# Shaping a minibinder against methionine aminopeptidase

A surface that mixes histidines, charged side chains and hydrophobic patches poses a chemical problem: a binder must cover the nonpolar parts while compensating each polar group that it takes out of water. Here that surface, made largely of loops, belongs to methionine aminopeptidase from the Parcubacteria group, and its partner is a 64-residue minibinder.

Target sequence: MIAKTKKEIDILREGGRRLATHLQELSKMVKPGVTAHELEEKARAMVERDGDTPAFLHYRDSRAGDPYPSALCVSINDVIVHSPASENGGVIAEGDVVSLDFGIKHKGFYTDHAVTLIAGKKRDPKDEQMVKATYEATEAGIAAARLGNTTGDIGEAVEKVAKKYGLGFPKNLSGHGVGKKVHEEPHVPNYRDPRFDEPLEEGLVIAIEPMFARGSGDLYVDDDGHSYRTKDGSRTAHVEHTIIVTKNGPEILTKV

Starting binder: GLKTVRISLEDFNKAGGMKLSYDETVALAREVDGSDDPDIEYILEVYDKDDNLKYRFVLIMVKV

All structures and binding outcomes described here come from computation, not from measurement. Each step makes one mutation in the parent, the best design so far.

## Helix 2 and the loop before it

Step 1. The Tyr22Thr change seems to hurt predicted binding badly. In the parent, Tyr22 of helix 2 rests against target Asn172 and forms a backbone-to-backbone hydrogen bond with target Leu219. With threonine, the binder cannot be placed reliably on the target. A short, β-branched side chain probably covers less surface and suits the helix poorly. The parent is kept.

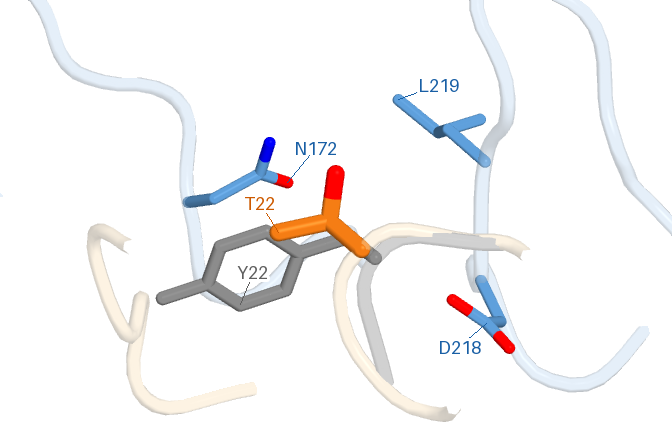
Tyr22Thr overlaid on the parent's pose, with the old side chain gray, the new one orange, and target Asn172, Asp218 and Leu219 blue. Each close-up shows one of several predicted models, with close polar atoms joined by dashes; a bond that most other predictions lack is treated as absent in the text.

Step 2. With Tyr22Trp, predicted binding stays about where it was. Tryptophan preserves both the contact with target Asn172 and the backbone bond to Leu219, which suggests that another aromatic ring can do the same job. Tyrosine stays.

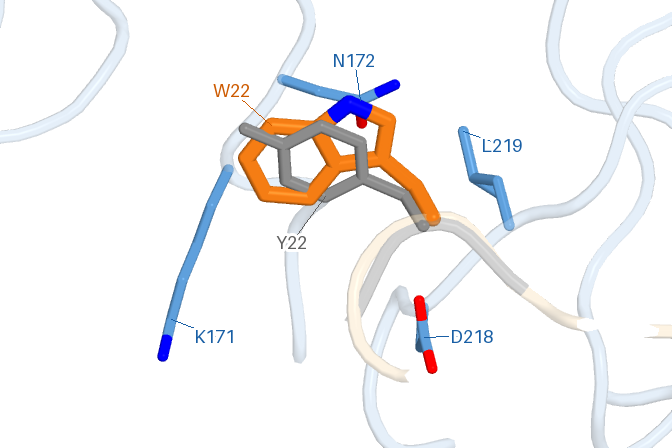
Tyr22Trp beside target Lys171, Asn172, Asp218 and Leu219.

Step 3. Once Ser21Ile is introduced, the design is expected to bind far more weakly. Ser21, in the loop just before helix 2, hydrogen-bonds to target Asp218 and lies against target Lys231. The variant has no dependable pose, perhaps because isoleucine puts nonpolar bulk between charged groups. The mutation is dropped.

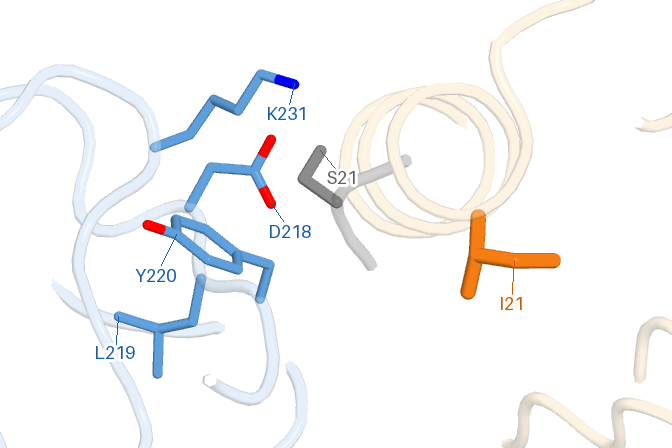
Ser21Ile overlaid on the parent's pose, with target Asp218, Leu219, Tyr220 and Lys231.

Step 4. Glu24Asn is tried, and modelled binding drops steeply. Glu24, on helix 2, forms a salt bridge with target Lys231. Asparagine is shorter and neutral, so it cannot supply that charge pairing, and no convincing complex emerges. The parent stands.

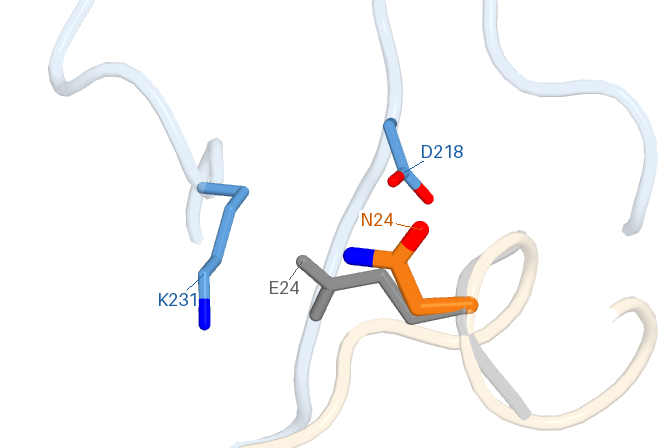
Glu24Asn overlaid on the parent's pose, with target Asp218 and Lys231.

Step 5. The Glu24Met change appears to do severe harm to predicted binding. Again the binder's placement is uncertain. Methionine has roughly the reach of glutamate and sits well in helices, so the two substitutions together point to the lost charge opposite target Lys231 as the likely cause. Glu24 is retained.

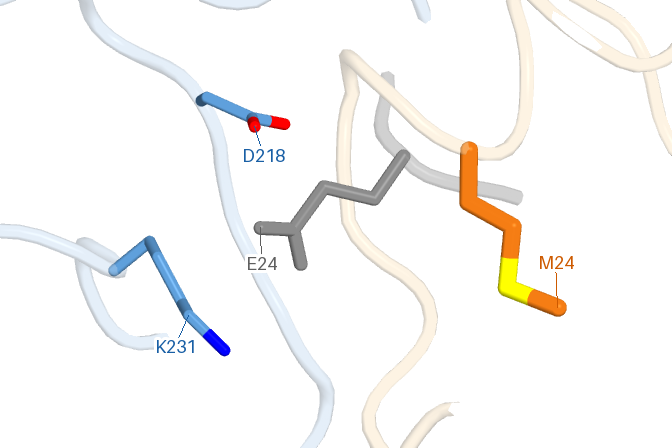
Glu24Met overlaid on the parent's pose, with target Asp218 and Lys231.

Step 6. For Tyr22Gln, computed binding goes down sharply. No trustworthy pose shows what becomes of the contacts with target Asn172 and Leu219. Glutamine is comfortable in a helix, so helix preference alone is unlikely to explain this position. Since tryptophan is tolerated while threonine and glutamine are not, a large aromatic surface seems to be the requirement, and Tyr22 remains.

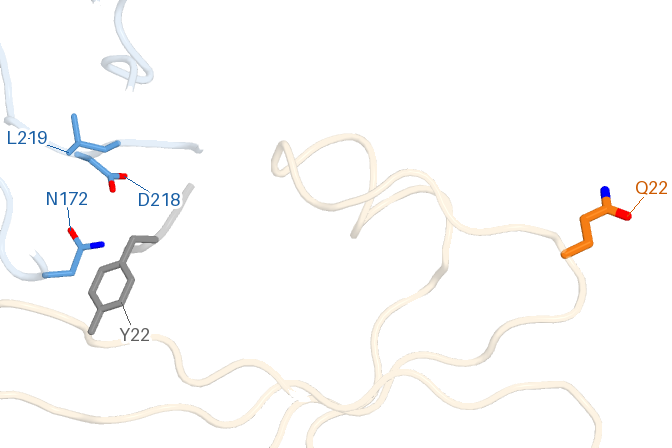
Tyr22Gln overlaid on the parent's pose, with target Asn172, Asp218 and Leu219.

Step 7. Once Ser21Lys is in place, the design becomes a much weaker binder in the model. Lysine might in principle replace the serine hydrogen bond with a salt bridge to target Asp218, but it also brings positive charge near target Lys231, and the variant finds no well-defined position. Taken with isoleucine, this suggests that the loop prefers a small residue here. Serine is kept.

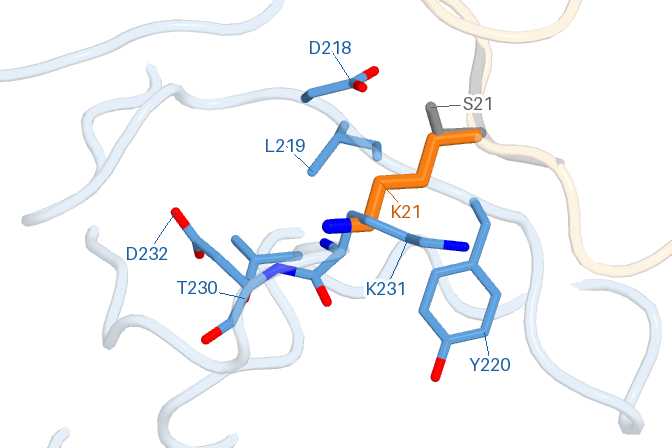
Ser21Lys overlaid on the parent's pose, with target residues including Asp218, Lys231 and Asp232.

Step 8. Thr25Gln is tried, and predicted binding rises greatly. Thr25, on helix 2, has no consistent contact with the target, whereas the longer glutamine just grazes target Lys231. More changes nearby: binder Met18 settles against target Tyr220 and Lys231, and a backbone hydrogen bond to Lys231 passes from binder Lys19 to Leu20. Binder Ser21 loses its contacts with target Asp218 and Lys231, so these are apparently dispensable in the new arrangement.

The glutamine's light touch hardly accounts for so large a gain, which may owe more to this reseating of the loop. The Thr25Gln variant becomes the parent.

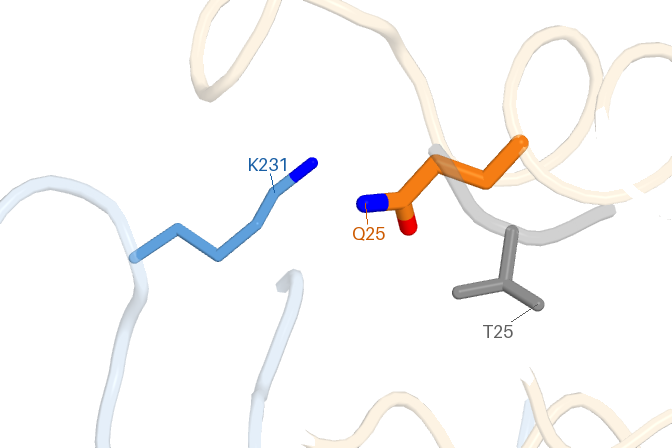
Thr25Gln beside target Lys231.

## The C-terminal tail and strand 3

Step 9. The Met61Glu change is predicted to hurt a great deal. Met61, in the binder's tail, nestles among target Asn172, Leu173, Ser174, His187, Tyr191 and Phe196. Of these, glutamate keeps only Asn172 and Phe196. It gains a salt bridge to target Arg195 but also approaches the negative charge of target Asp193.

Elsewhere, new contacts include a salt bridge from binder Glu41 to target Arg63, while binder Tyr22 loses its hold on target Lys171 and Asp218. The new ion pairs apparently cannot repay the lost packing and the charge repulsion. Methionine stays.

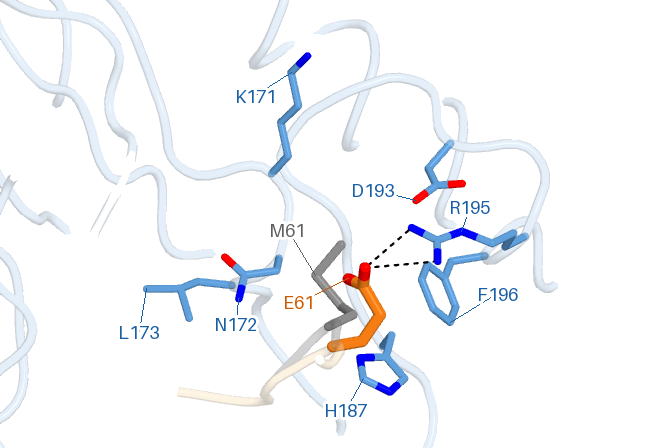
Met61Glu among target residues including Leu173, His187, Asp193, Arg195 and Phe196.

Step 10. With Phe57Trp, modelled binding falls far below that of the parent. At this position on strand 3, either ring lies against target Tyr220 and Lys231. Binder Val58 gains contact with target Tyr228, and binder Tyr22 loses its backbone hydrogen bond to target Asp218. These modest differences do not explain the size of the loss. Phe57 is retained.

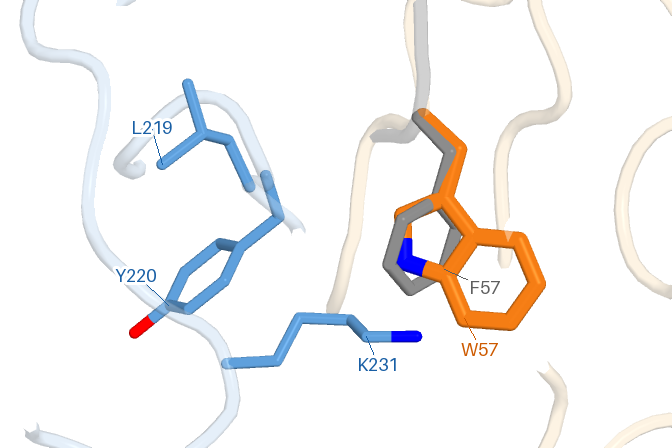
Phe57Trp beside target Leu219, Tyr220 and Lys231.

Step 11. Once Lys63Ala is introduced, predicted binding is neither appreciably tighter nor weaker. Lys63, in the tail, runs along target His176, His183, Glu184, Glu185 and His187, forming a salt bridge with Glu185. Alanine reaches only His176 and His183. The lysine's extra contacts thus seem to bring little net benefit, perhaps because ordering and desolvating a flexible, charged chain is costly. The parent is unchanged.

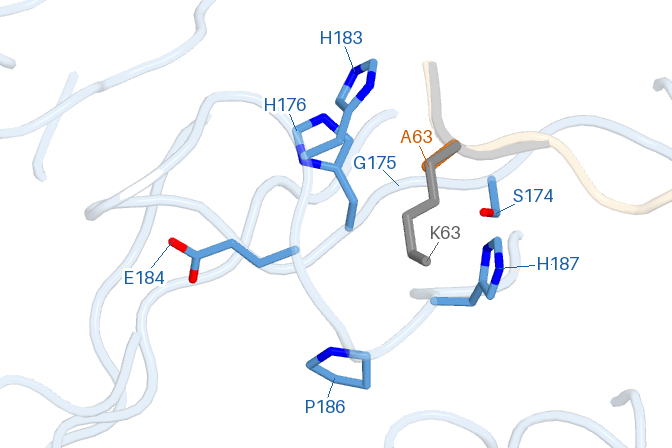
Lys63Ala with target residues including His176, His183, Glu184 and His187.

Step 12. Lys63Tyr is tried, and binding rises according to the model. Tyrosine gives up the interaction with target Glu185 but keeps contact with His176, His183, Glu184 and His187. In addition, binder Val58 meets target Tyr228, and binder Val64 meets target Val81 and Glu209. A rigid aromatic ring plausibly fits this histidine-rich surface better than lysine does and helps seat the tail. The new parent carries both Thr25Gln and Lys63Tyr.

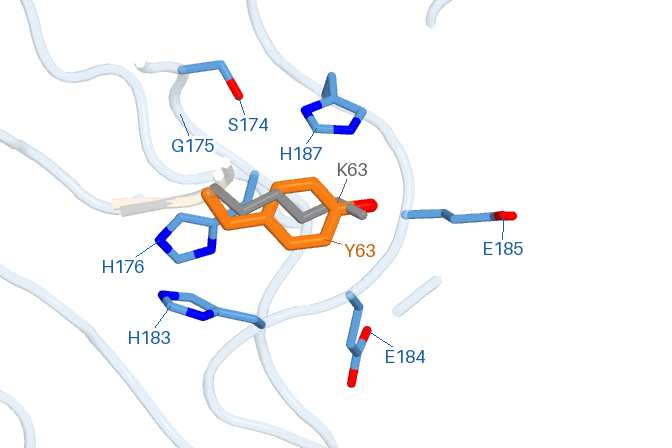
Lys63Tyr with target residues including His176, His183, Glu184, Glu185 and His187.

## Around target Lys231

Step 13. The Gln25Phe change seems to weaken computed binding. In the current parent, Gln25 both lies against target Lys231 and hydrogen-bonds to it. Phenylalanine keeps the contact but cannot make the bond. Binder Met18 gains a backbone hydrogen bond to the same lysine, while binder Phe57 loses touch with it. Given the earlier result with threonine, this position probably benefits from both reach and a polar tip. Glutamine stays.

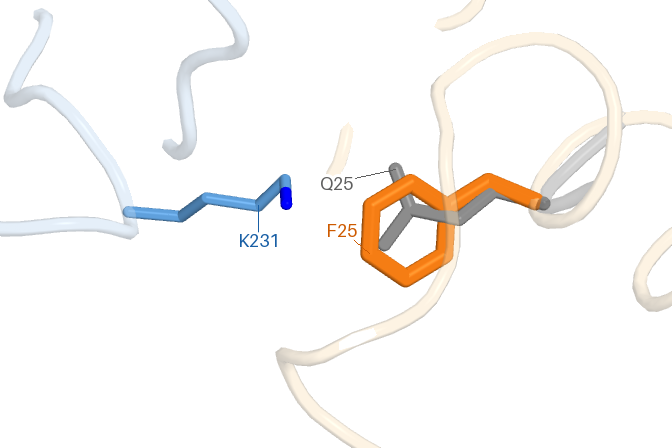
Gln25Phe beside target Lys231.

Step 14. For Leu20Met, expected binding is essentially unchanged. This loop residue hydrogen-bonds to target Lys231 through its backbone before and after the mutation, which is probably why exchanging similar side chains matters little. Leucine is kept.

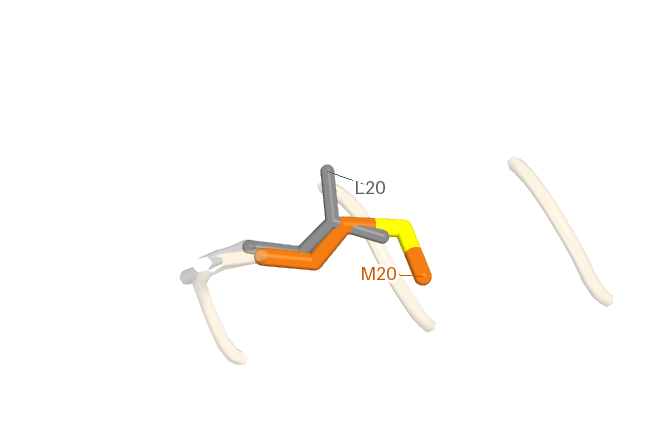
Leu20Met, with no target residue near enough to be drawn.

## The histidine cluster

Step 15. Once Tyr63Asn is introduced, the design is predicted to be a weaker binder. Asparagine forms hydrogen bonds to target Ser174 and His187 and still touches His176 and His183, but the ring's packing against Glu184 and His187 is gone. The new bonds may merely replace bonds to water, leaving the lost surface uncompensated. Tyr63 is retained.

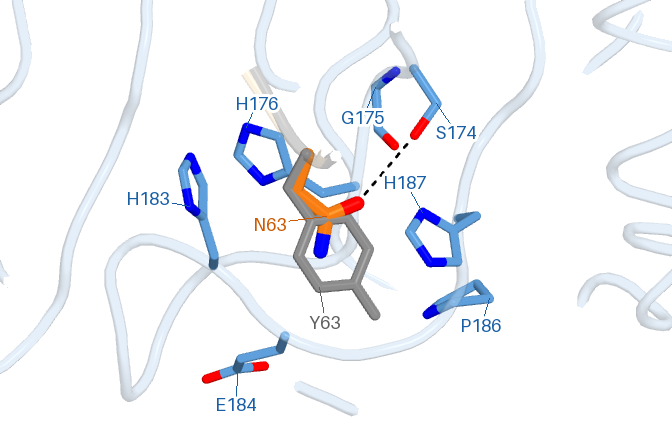
Tyr63Asn with target residues including Ser174, His176, His183, Glu184 and His187.

## What the target asks of a binder

The best design overall carries Thr25Gln and Lys63Tyr, and it is predicted to bind far better than the starting design.

Final binder: GLKTVRISLEDFNKAGGMKLSYDEQVALAREVDGSDDPDIEYILEVYDKDDNLKYRFVLIMVYV

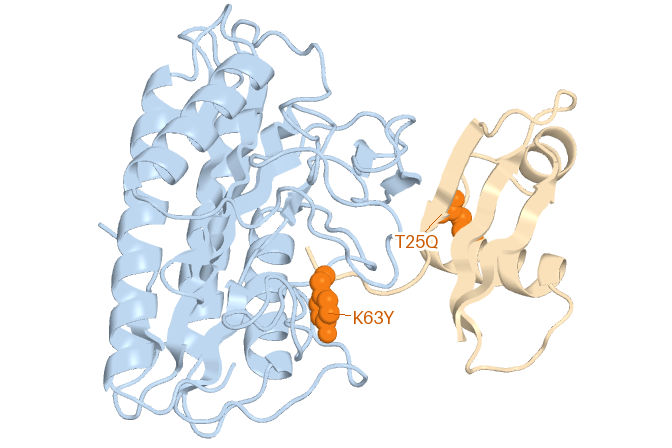
The final complex, with the target pale blue, the binder pale orange, and the Thr25Gln and Lys63Tyr side chains as orange spheres.

The confidently modelled interface rests on two regions. In one, binder Met18 and Phe57 lie against target Tyr220 and Lys231, while binder Gln25 and the Leu20 backbone hydrogen-bond to that lysine. Strand 3 adds a backbone bond from binder Arg56 to target Val221. Here the predictions favor a long polar side chain at binder position 25, an aromatic ring at 22, and phenylalanine over tryptophan at 57. They also favor a small serine at 21 and an acidic residue at 24, although both were varied only in the starting design and neither makes a steady contact in the final one.

In the other region, the backbones of binder Val62 and Val64 tie the tail to the target loop bearing Asn172 and Ser174. The predictions favor hydrophobic methionine at position 61, against target Leu173, Tyr191 and Phe196, and aromatic tyrosine at 63, against the target's histidines.

The changes they disfavor are adding bulk at binder position 21 or 57, removing the ring at 22 or the charge at 24, and losing the polar tip at 25. In the tail, they argue against trading broad packing at 61 or 63 for a new salt bridge or hydrogen bond.